Design review of a nanobody against a helix-turn-helix protein

A tryptophan in one of the target's helices was the landmark of this site, with an arginine beside it and a loop running on toward a tyrosine. The target was a DNA-binding helix-turn-helix protein from the Terrabacteria group, possibly a single domain of it, and the binder was a 124-residue nanobody. Every structure and binding outcome here was computed, and none was measured.

Target sequence: MDVRNKIKQIRLQSLLSQQDFAKQINVSFCTVNRWENGKAIPNYKALSNIKDFCKKRGIAFDVDIIHVEESK

Starting nanobody: QVQLVESGGGLVQPGGSLRLSCAASGFTFSDYMMNWVRQPPGKGLEWVSGIKDDGSTKVYADSVEGRFTIIRDNDKKMVYLQMTSLKTEDTAVYYCAKDSDPDGGGGIDLEDHEGQGTQVTVSS

Here is the predicted structure of the unmutated complex.
């Protein structure tokens, strides 16, 4: 599943506008709009925030999630 | 004008290795987190990996963690994706992309500045 379509489904399942969803995950309205119009995809920080949003609401989040590798 | 030119794709057997390269120009490369995204045949775009502007942090999708390594060279303005233990599921066109903002403001810009990508085909 395209990650942008999955995120749109999460937003619609939550009954939120693009603006209200953007506020919940700490991105701009324009960012969410660009995702849903195919102009961009979420970066790893946005995906992490969406995962946290889903966890708080009991929504299943099945998008592949990030392994962070720190180097010294 | 931002330009990103991907190369290094090819046909490999499962378990094989490839190294993808991305040559960047037209922006201050060292200010941006860089990413690899891919598009499998008939499917949507998937984020694969990202690397912080100074290389201190590398992030990977669960599906590629432990098999792919992202590397950047700020002097040469290059990003690489070292792929090992390739699977048929890794078949896709791979694209290099910068974050839309220097601080990674939420989006990886795909629209107006990327190259054609590089095809990776993993088939027995």
């Amino acid at each position: 599943m395209d990650v942008r379509n999955k995120i749109k489904q999460i937003r619609l399942q939550s009954l939120l506008s693009q603006q209200d969803f953007a506020k919940q995950i700490n991105v701009s309205f324009c960012t969410v709009n660009r995702w849903e119009n195919g102009k961009a995809i979420p970066n790893y920080k946005a995906l992490s925030n969406i995962k946290d949003f889903c966890k708080k609401r009991g929504i299943a989040f099945d998008v592949d999630i990030i392994h962070v590798e720190e180097s010294k | 004008q931002v330009q990103l030119v991907e190369s290094g794709g090819g046909l490999v057997q499962p378990g094989g290795s490839l190294r993808l390269s991305c040559a960047a120009s037209g922006f201050t490369f060292s200010d941006y987190m860089m990413n690899w995204v891919r598009q499998p045949p008939g499917k949507g775009l998937e984020w694969v990996s990202g690397i912080k502007d100074d290389g201190s942090t590398k992030v990977y999708a669960d599906s590629v963690e432990g098999r792919f390594t992202i590397i950047r060279d700020n002097d040469k303005k290059m990003v690489y994706l070292q792929m090992t233990s390739l699977k048929t599921e890794d078949t896709a066109v791979y694209y290099c992309a910068k974050d839309s903002d220097p601080d990674g403001g939420g989006g990886i810009d795909l629209e107006d500045h990327e190259g054609q990508g590089t095809q990776v085909t993993v088939s027995s």

Residues are numbered sequentially along each chain, without an antibody numbering scheme. Each mutant was made from the best design so far, called the reference, and compared with it. All swaps were in the binder.

In the starting model, the binder's long third loop lay along target K39 to N43, held by backbone hydrogen bonds from G106, I108 and L110. The backbone of G106 also bonded to the target's tryptophan, W35. Binder M33, W47 and V59 gathered around target Y44, while binder residues 55 to 65 followed the target's C-terminal stretch.

1. With T57K in place, the binder appeared to match the reference in predicted binding. Threonine had hydrogen-bonded to target E70, whereas lysine lay against target Y44 and bonded to it. One interaction seems to have paid for the other, and the swap was not kept.

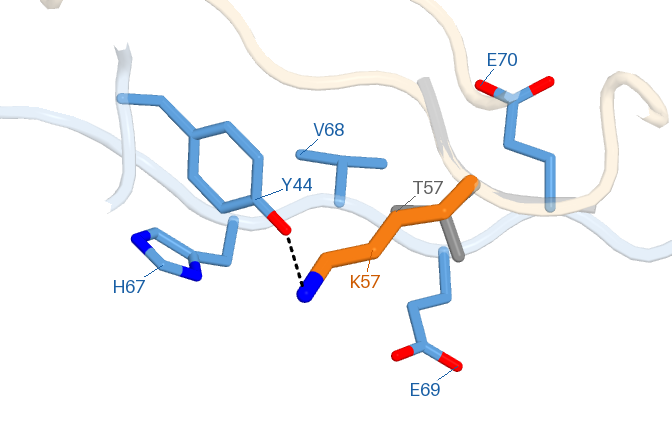
The T57K swap, with the old side chain in gray, the new one in orange, and target Y44 and H67 to E70 in blue. Dashes in these pictures mark polar contacts in a single prediction; a bond that most other predictions lack is treated as absent in the text.

2. I'd call G105D neutral for predicted binding. Glycine had only grazed target V27, T31 and N43. Aspartate made a hydrogen bond to T31, and elsewhere binder A61 met target D64. The cost of drawing a carboxylate out of water may have offset those gains. The reference stayed as it was.

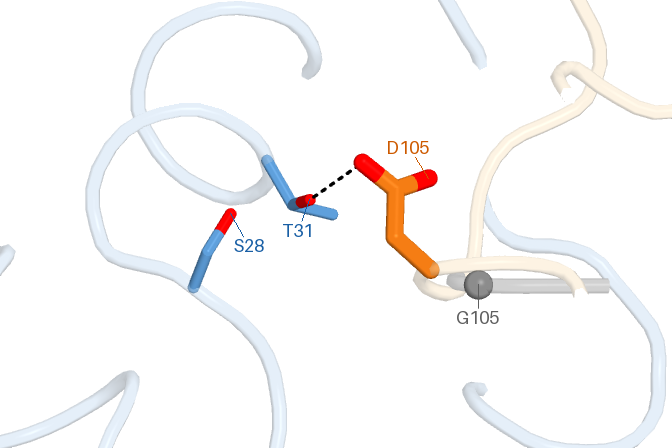
G105D beside target S28 and T31.

3. The combination of S56M, D103L and I108R was expected to weaken the complex. S56 had paired backbones with target S71, and D103 had brushed target K45. I108 had bonded to the backbone of target I41 while resting against I41 and N43. The mutant could not be placed reliably, so its contacts were unknown. A charge in the isoleucine's packed position was a plausible cause, but the swaps were not separated, and all were dropped.

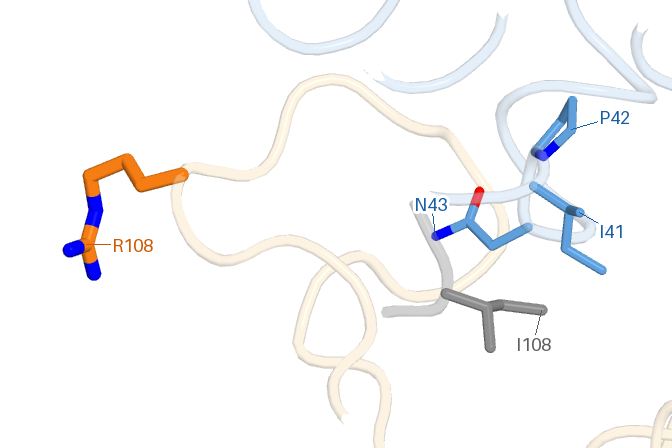
I108R near target I41, P42 and N43, with the mutant laid onto the reference's pose.

4. With K52W, I108Y and D112Y, the binder was predicted to underperform the reference. Neither K52 nor D112 had held a consistent contact, leaving I108 as the only established interface residue altered. No dependable bound arrangement emerged. A tyrosine ring may have fitted poorly against target I41 and N43, although either of the other new aromatics could have interfered.

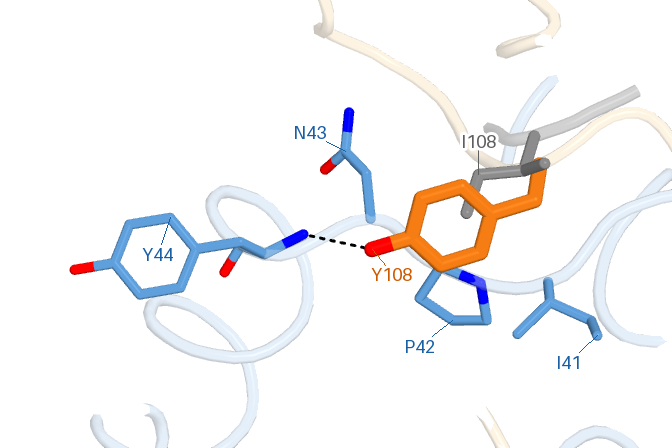
I108Y with target I41 to Y44.

5. I'd count K58P, D99G and G104A together as a loss for predicted binding. K58 had paired backbones with target E69, while D99 and the backbone of G104 had bonded to target N43. The mutant's position on the target was uncertain. Proline lacks an amide hydrogen, glycine lacks aspartate's carboxylate, and alanine restricts a glycine's flexibility, so any of the swaps could have contributed.

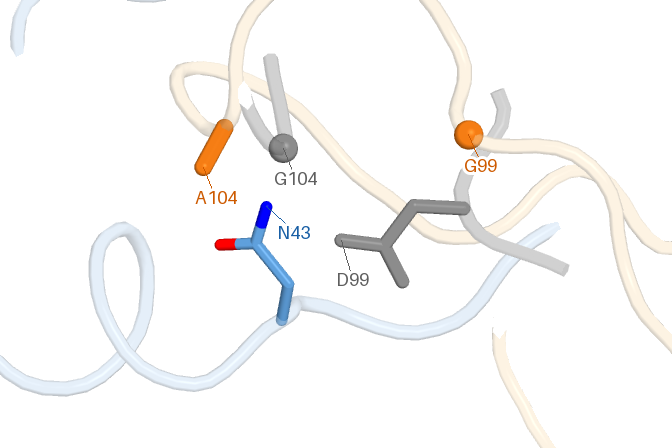
G104A and D99G around target N43.

6. Note that D99N, G104Y and G105Y were expected to loosen the complex. This set also altered D99 and G104, both partners of target N43, along with the lightly engaged G105. The model was too uncertain to show new contacts. Bulky rings in place of adjacent glycines may have distorted the loop, though D99N could not be ruled out. The starting design remained the reference.

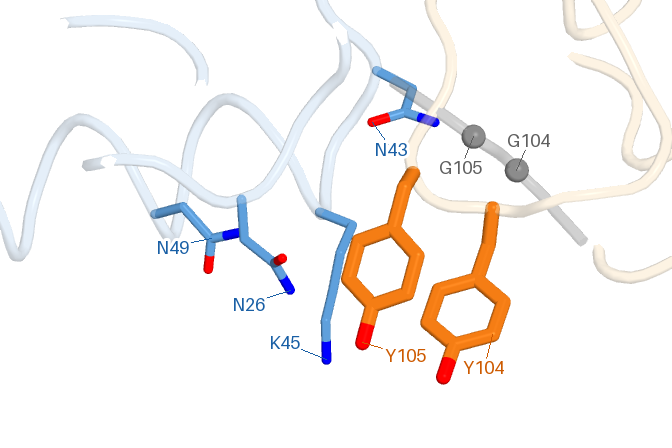
G104Y and G105Y with target N26, N43, K45 and N49.

7. With S56G in place, modelled binding appeared level with the reference. The backbone bond to target S71 gave way to glancing contact with target S71 and K72. That suggested the bond, so near the target's chain end, had contributed little. The swap was not carried forward.

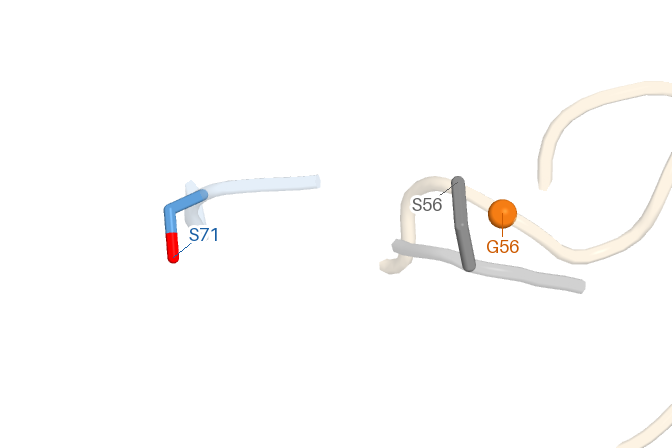
S56G next to target S71.

8. I'd call G106A a loser for predicted binding. The glycine backbone had bonded to target W35 and to the backbone of target N43, and with alanine the binder found no trustworthy placement. Since only a methyl group was added, the loop probably had tight limits on space or conformation here, at least in this version of its sequence. Glycine stayed.

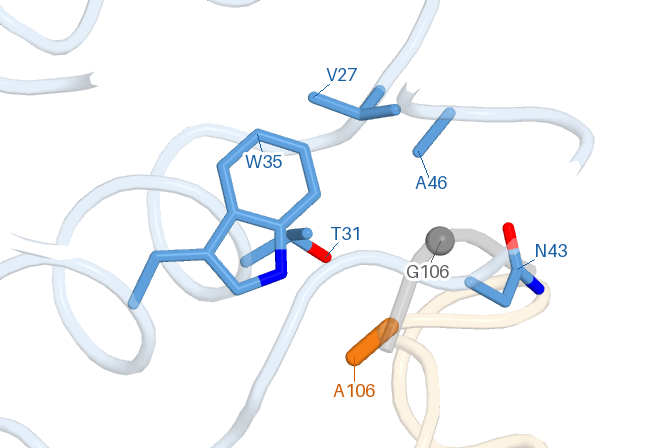
G106A among target V27, T31, W35, N43 and A46.

9. G107S was expected to strengthen the complex. Glycine had only skimmed target T31, W35, I41 and N43, whereas serine hydrogen-bonded to W35. The backbone of binder G106 gave up its own bond to that tryptophan, and binder L110 gained contact with target R4. A small hydroxyl side chain can accept a bond from an indole NH, and it may have offered better geometry than the backbone had. This mutant became the reference.

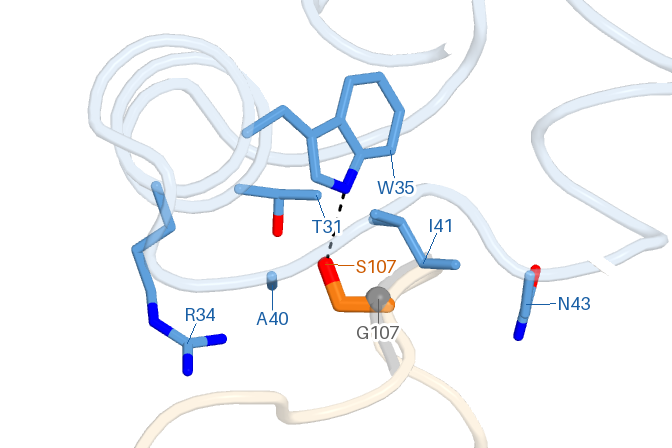
G107S with target T31, R34, W35, A40, I41 and N43.

10. With G106S added, the binder appeared to equal the new reference in predicted binding. Serine kept the backbone bond to target N43 and leaned against target V27, while the backbone of binder G105 switched from target T31 to N43. Size alone therefore could not explain the alanine result. Either serine's polarity or the presence of S107 may have made the difference. The swap was not adopted in this round.

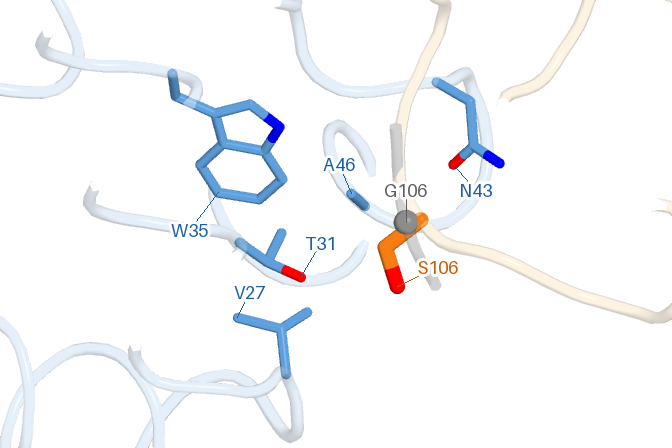
G106S among target V27, T31, W35, N43 and A46.

11. I'd call L110F a winner for predicted binding. Leucine had rested against target R4, K39, A40 and I41, with a backbone bond to K39. Phenylalanine instead paired backbones with A40 and showed no steady packing. The shifted bond may have reflected a better-seated loop, but the contacts did not clearly explain the gain. F110 joined S107 in the reference.

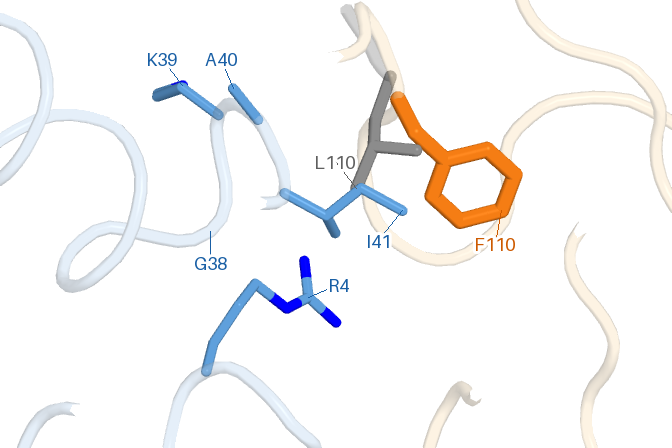
L110F with target R4 and G38 to I41.

12. Note that I108M was expected to weaken the complex severely. Isoleucine had lain across target I41, P42 and N43 while bonding to the I41 backbone. With methionine, no reliable binding arrangement was found. Both side chains are hydrophobic, so shape was the likelier issue: isoleucine's branched side chain favors an extended backbone, whereas methionine is longer and more flexible. I108 was retained.

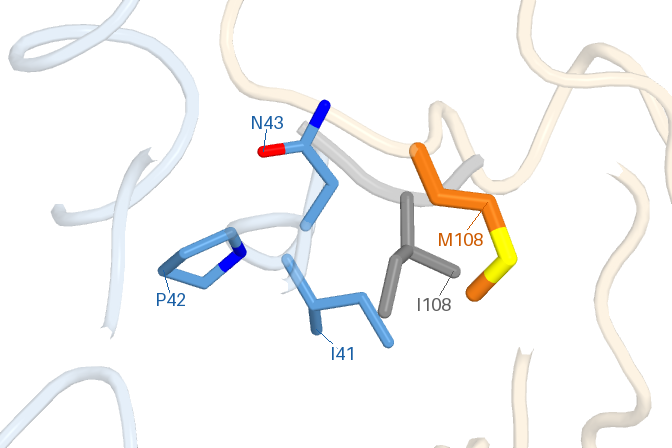
I108M against target I41, P42 and N43.

13. With T57K tried on the updated reference, predicted binding appeared unchanged. Threonine by now made only faint contact with target V68 and E69. Lysine again bonded to target Y44, and lay against both it and target H67. The added contacts brought no clear benefit, perhaps because pinning down a flexible lysine has its own cost. The reference stood.

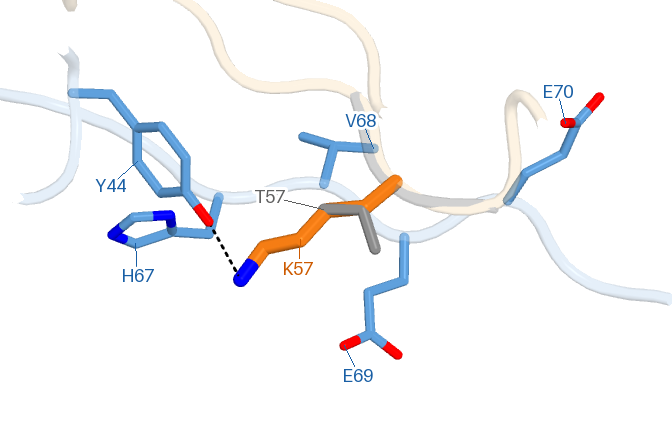
T57K with target Y44 and H67 to E70.

14. I'd count S56F, T57K and G106S together as a win for predicted binding. S56 had only grazed target E69 and E70, while phenylalanine settled against target S71. K57, like the threonine before it, made only light contact. S106 kept the backbone bond to target N43 and added contact with target V27. Elsewhere, binder L45 met target I41, and the backbone of binder G105 bonded to N43. T57K and G106S had each been neutral alone, but S56F was never tried singly, so the credit belonged to the set. All three entered the reference.

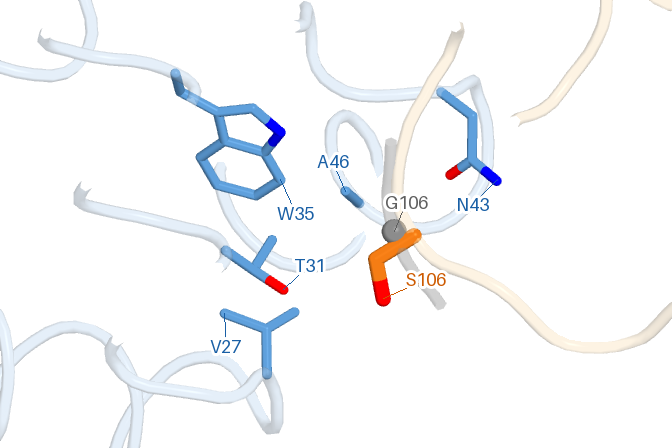
G106S shown with target V27, T31, W35, N43 and A46.

15. The set of S107G, I108V and F110L was expected to weaken the complex greatly. Glycine lost serine's bond to target W35. Valine kept the backbone bond to target I41 but no longer reached target P42, and leucine moved its backbone bond from target A40 back to K39. Binder L45 also lost its bonds to target D2 and V3, and binder W47 left target L47. New links from binder G104 to target N43 and from binder E111 to target R34 did not compensate. Because two earlier gains were undone at once, valine's own effect was unclear. The set was dropped.

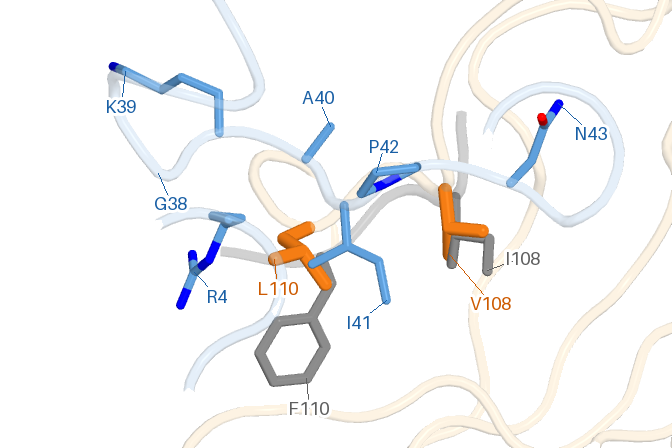
I108V and F110L with target R4 and G38 to N43.

16. With S107D in place, the binder was predicted to fall short of the reference. Aspartate formed a salt bridge with target R34 and pressed against target W35 and A40, but the hydrogen bond to W35 was gone. A carboxylate so close to the indole probably suited this spot less than a neutral hydroxyl, even with an arginine nearby. Serine stayed.

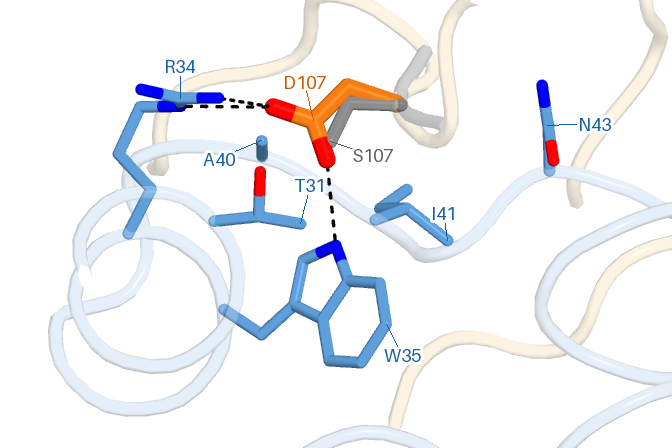
S107D with target T31, R34, W35, A40, I41 and N43.

The best design overall was mutant 14, which carried S56F, T57K, G106S, G107S and L110F. It was predicted to bind far better than the starting nanobody, and its interface was modelled with moderate confidence.

Final nanobody: QVQLVESGGGLVQPGGSLRLSCAASGFTFSDYMMNWVRQPPGKGLEWVSGIKDDGFKKVYADSVEGRFTIIRDNDKKMVYLQMTSLKTEDTAVYYCAKDSDPDGGSSIDFEDHEGQGTQVTVSS

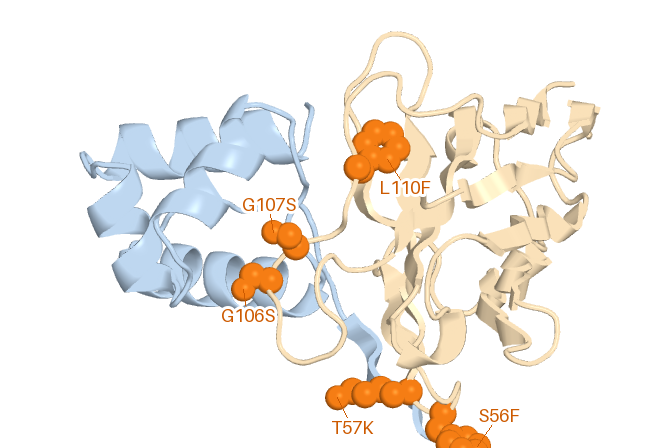
The whole final complex, with the target in pale blue, the binder in pale orange, and side chains that differ from the start as orange spheres.

The predictions favored a binder whose third loop paired backbones with target N43, I41 and A40, through positions 106, 108 and 110 respectively. Within that loop they preferred a small neutral hydroxyl at 107 to bond with target W35, isoleucine at 108 to cover target I41 to N43, and phenylalanine over leucine at 110. Position 106 accepted glycine or, alongside S107, serine. Outside the loop, hydrophobic binder residues supported the interface, with M33, W47 and V59 around target Y44, and V37 and L45 against target I41, though none of these was varied. Binder positions 56 and 57 were more tolerant, and F56 and K57 were favored as a set with S106.

The predictions argued against methionine at 108, aspartate at 107 and, in the starting loop, alanine at 106. On weaker evidence from combined swaps, they also discouraged arginine, tyrosine or valine at 108, bulky rings at 104 and 105, proline at 58, and replacing D99. They rewarded a close-fitting loop with a hydrogen bond to target W35 more consistently than they rewarded added contacts.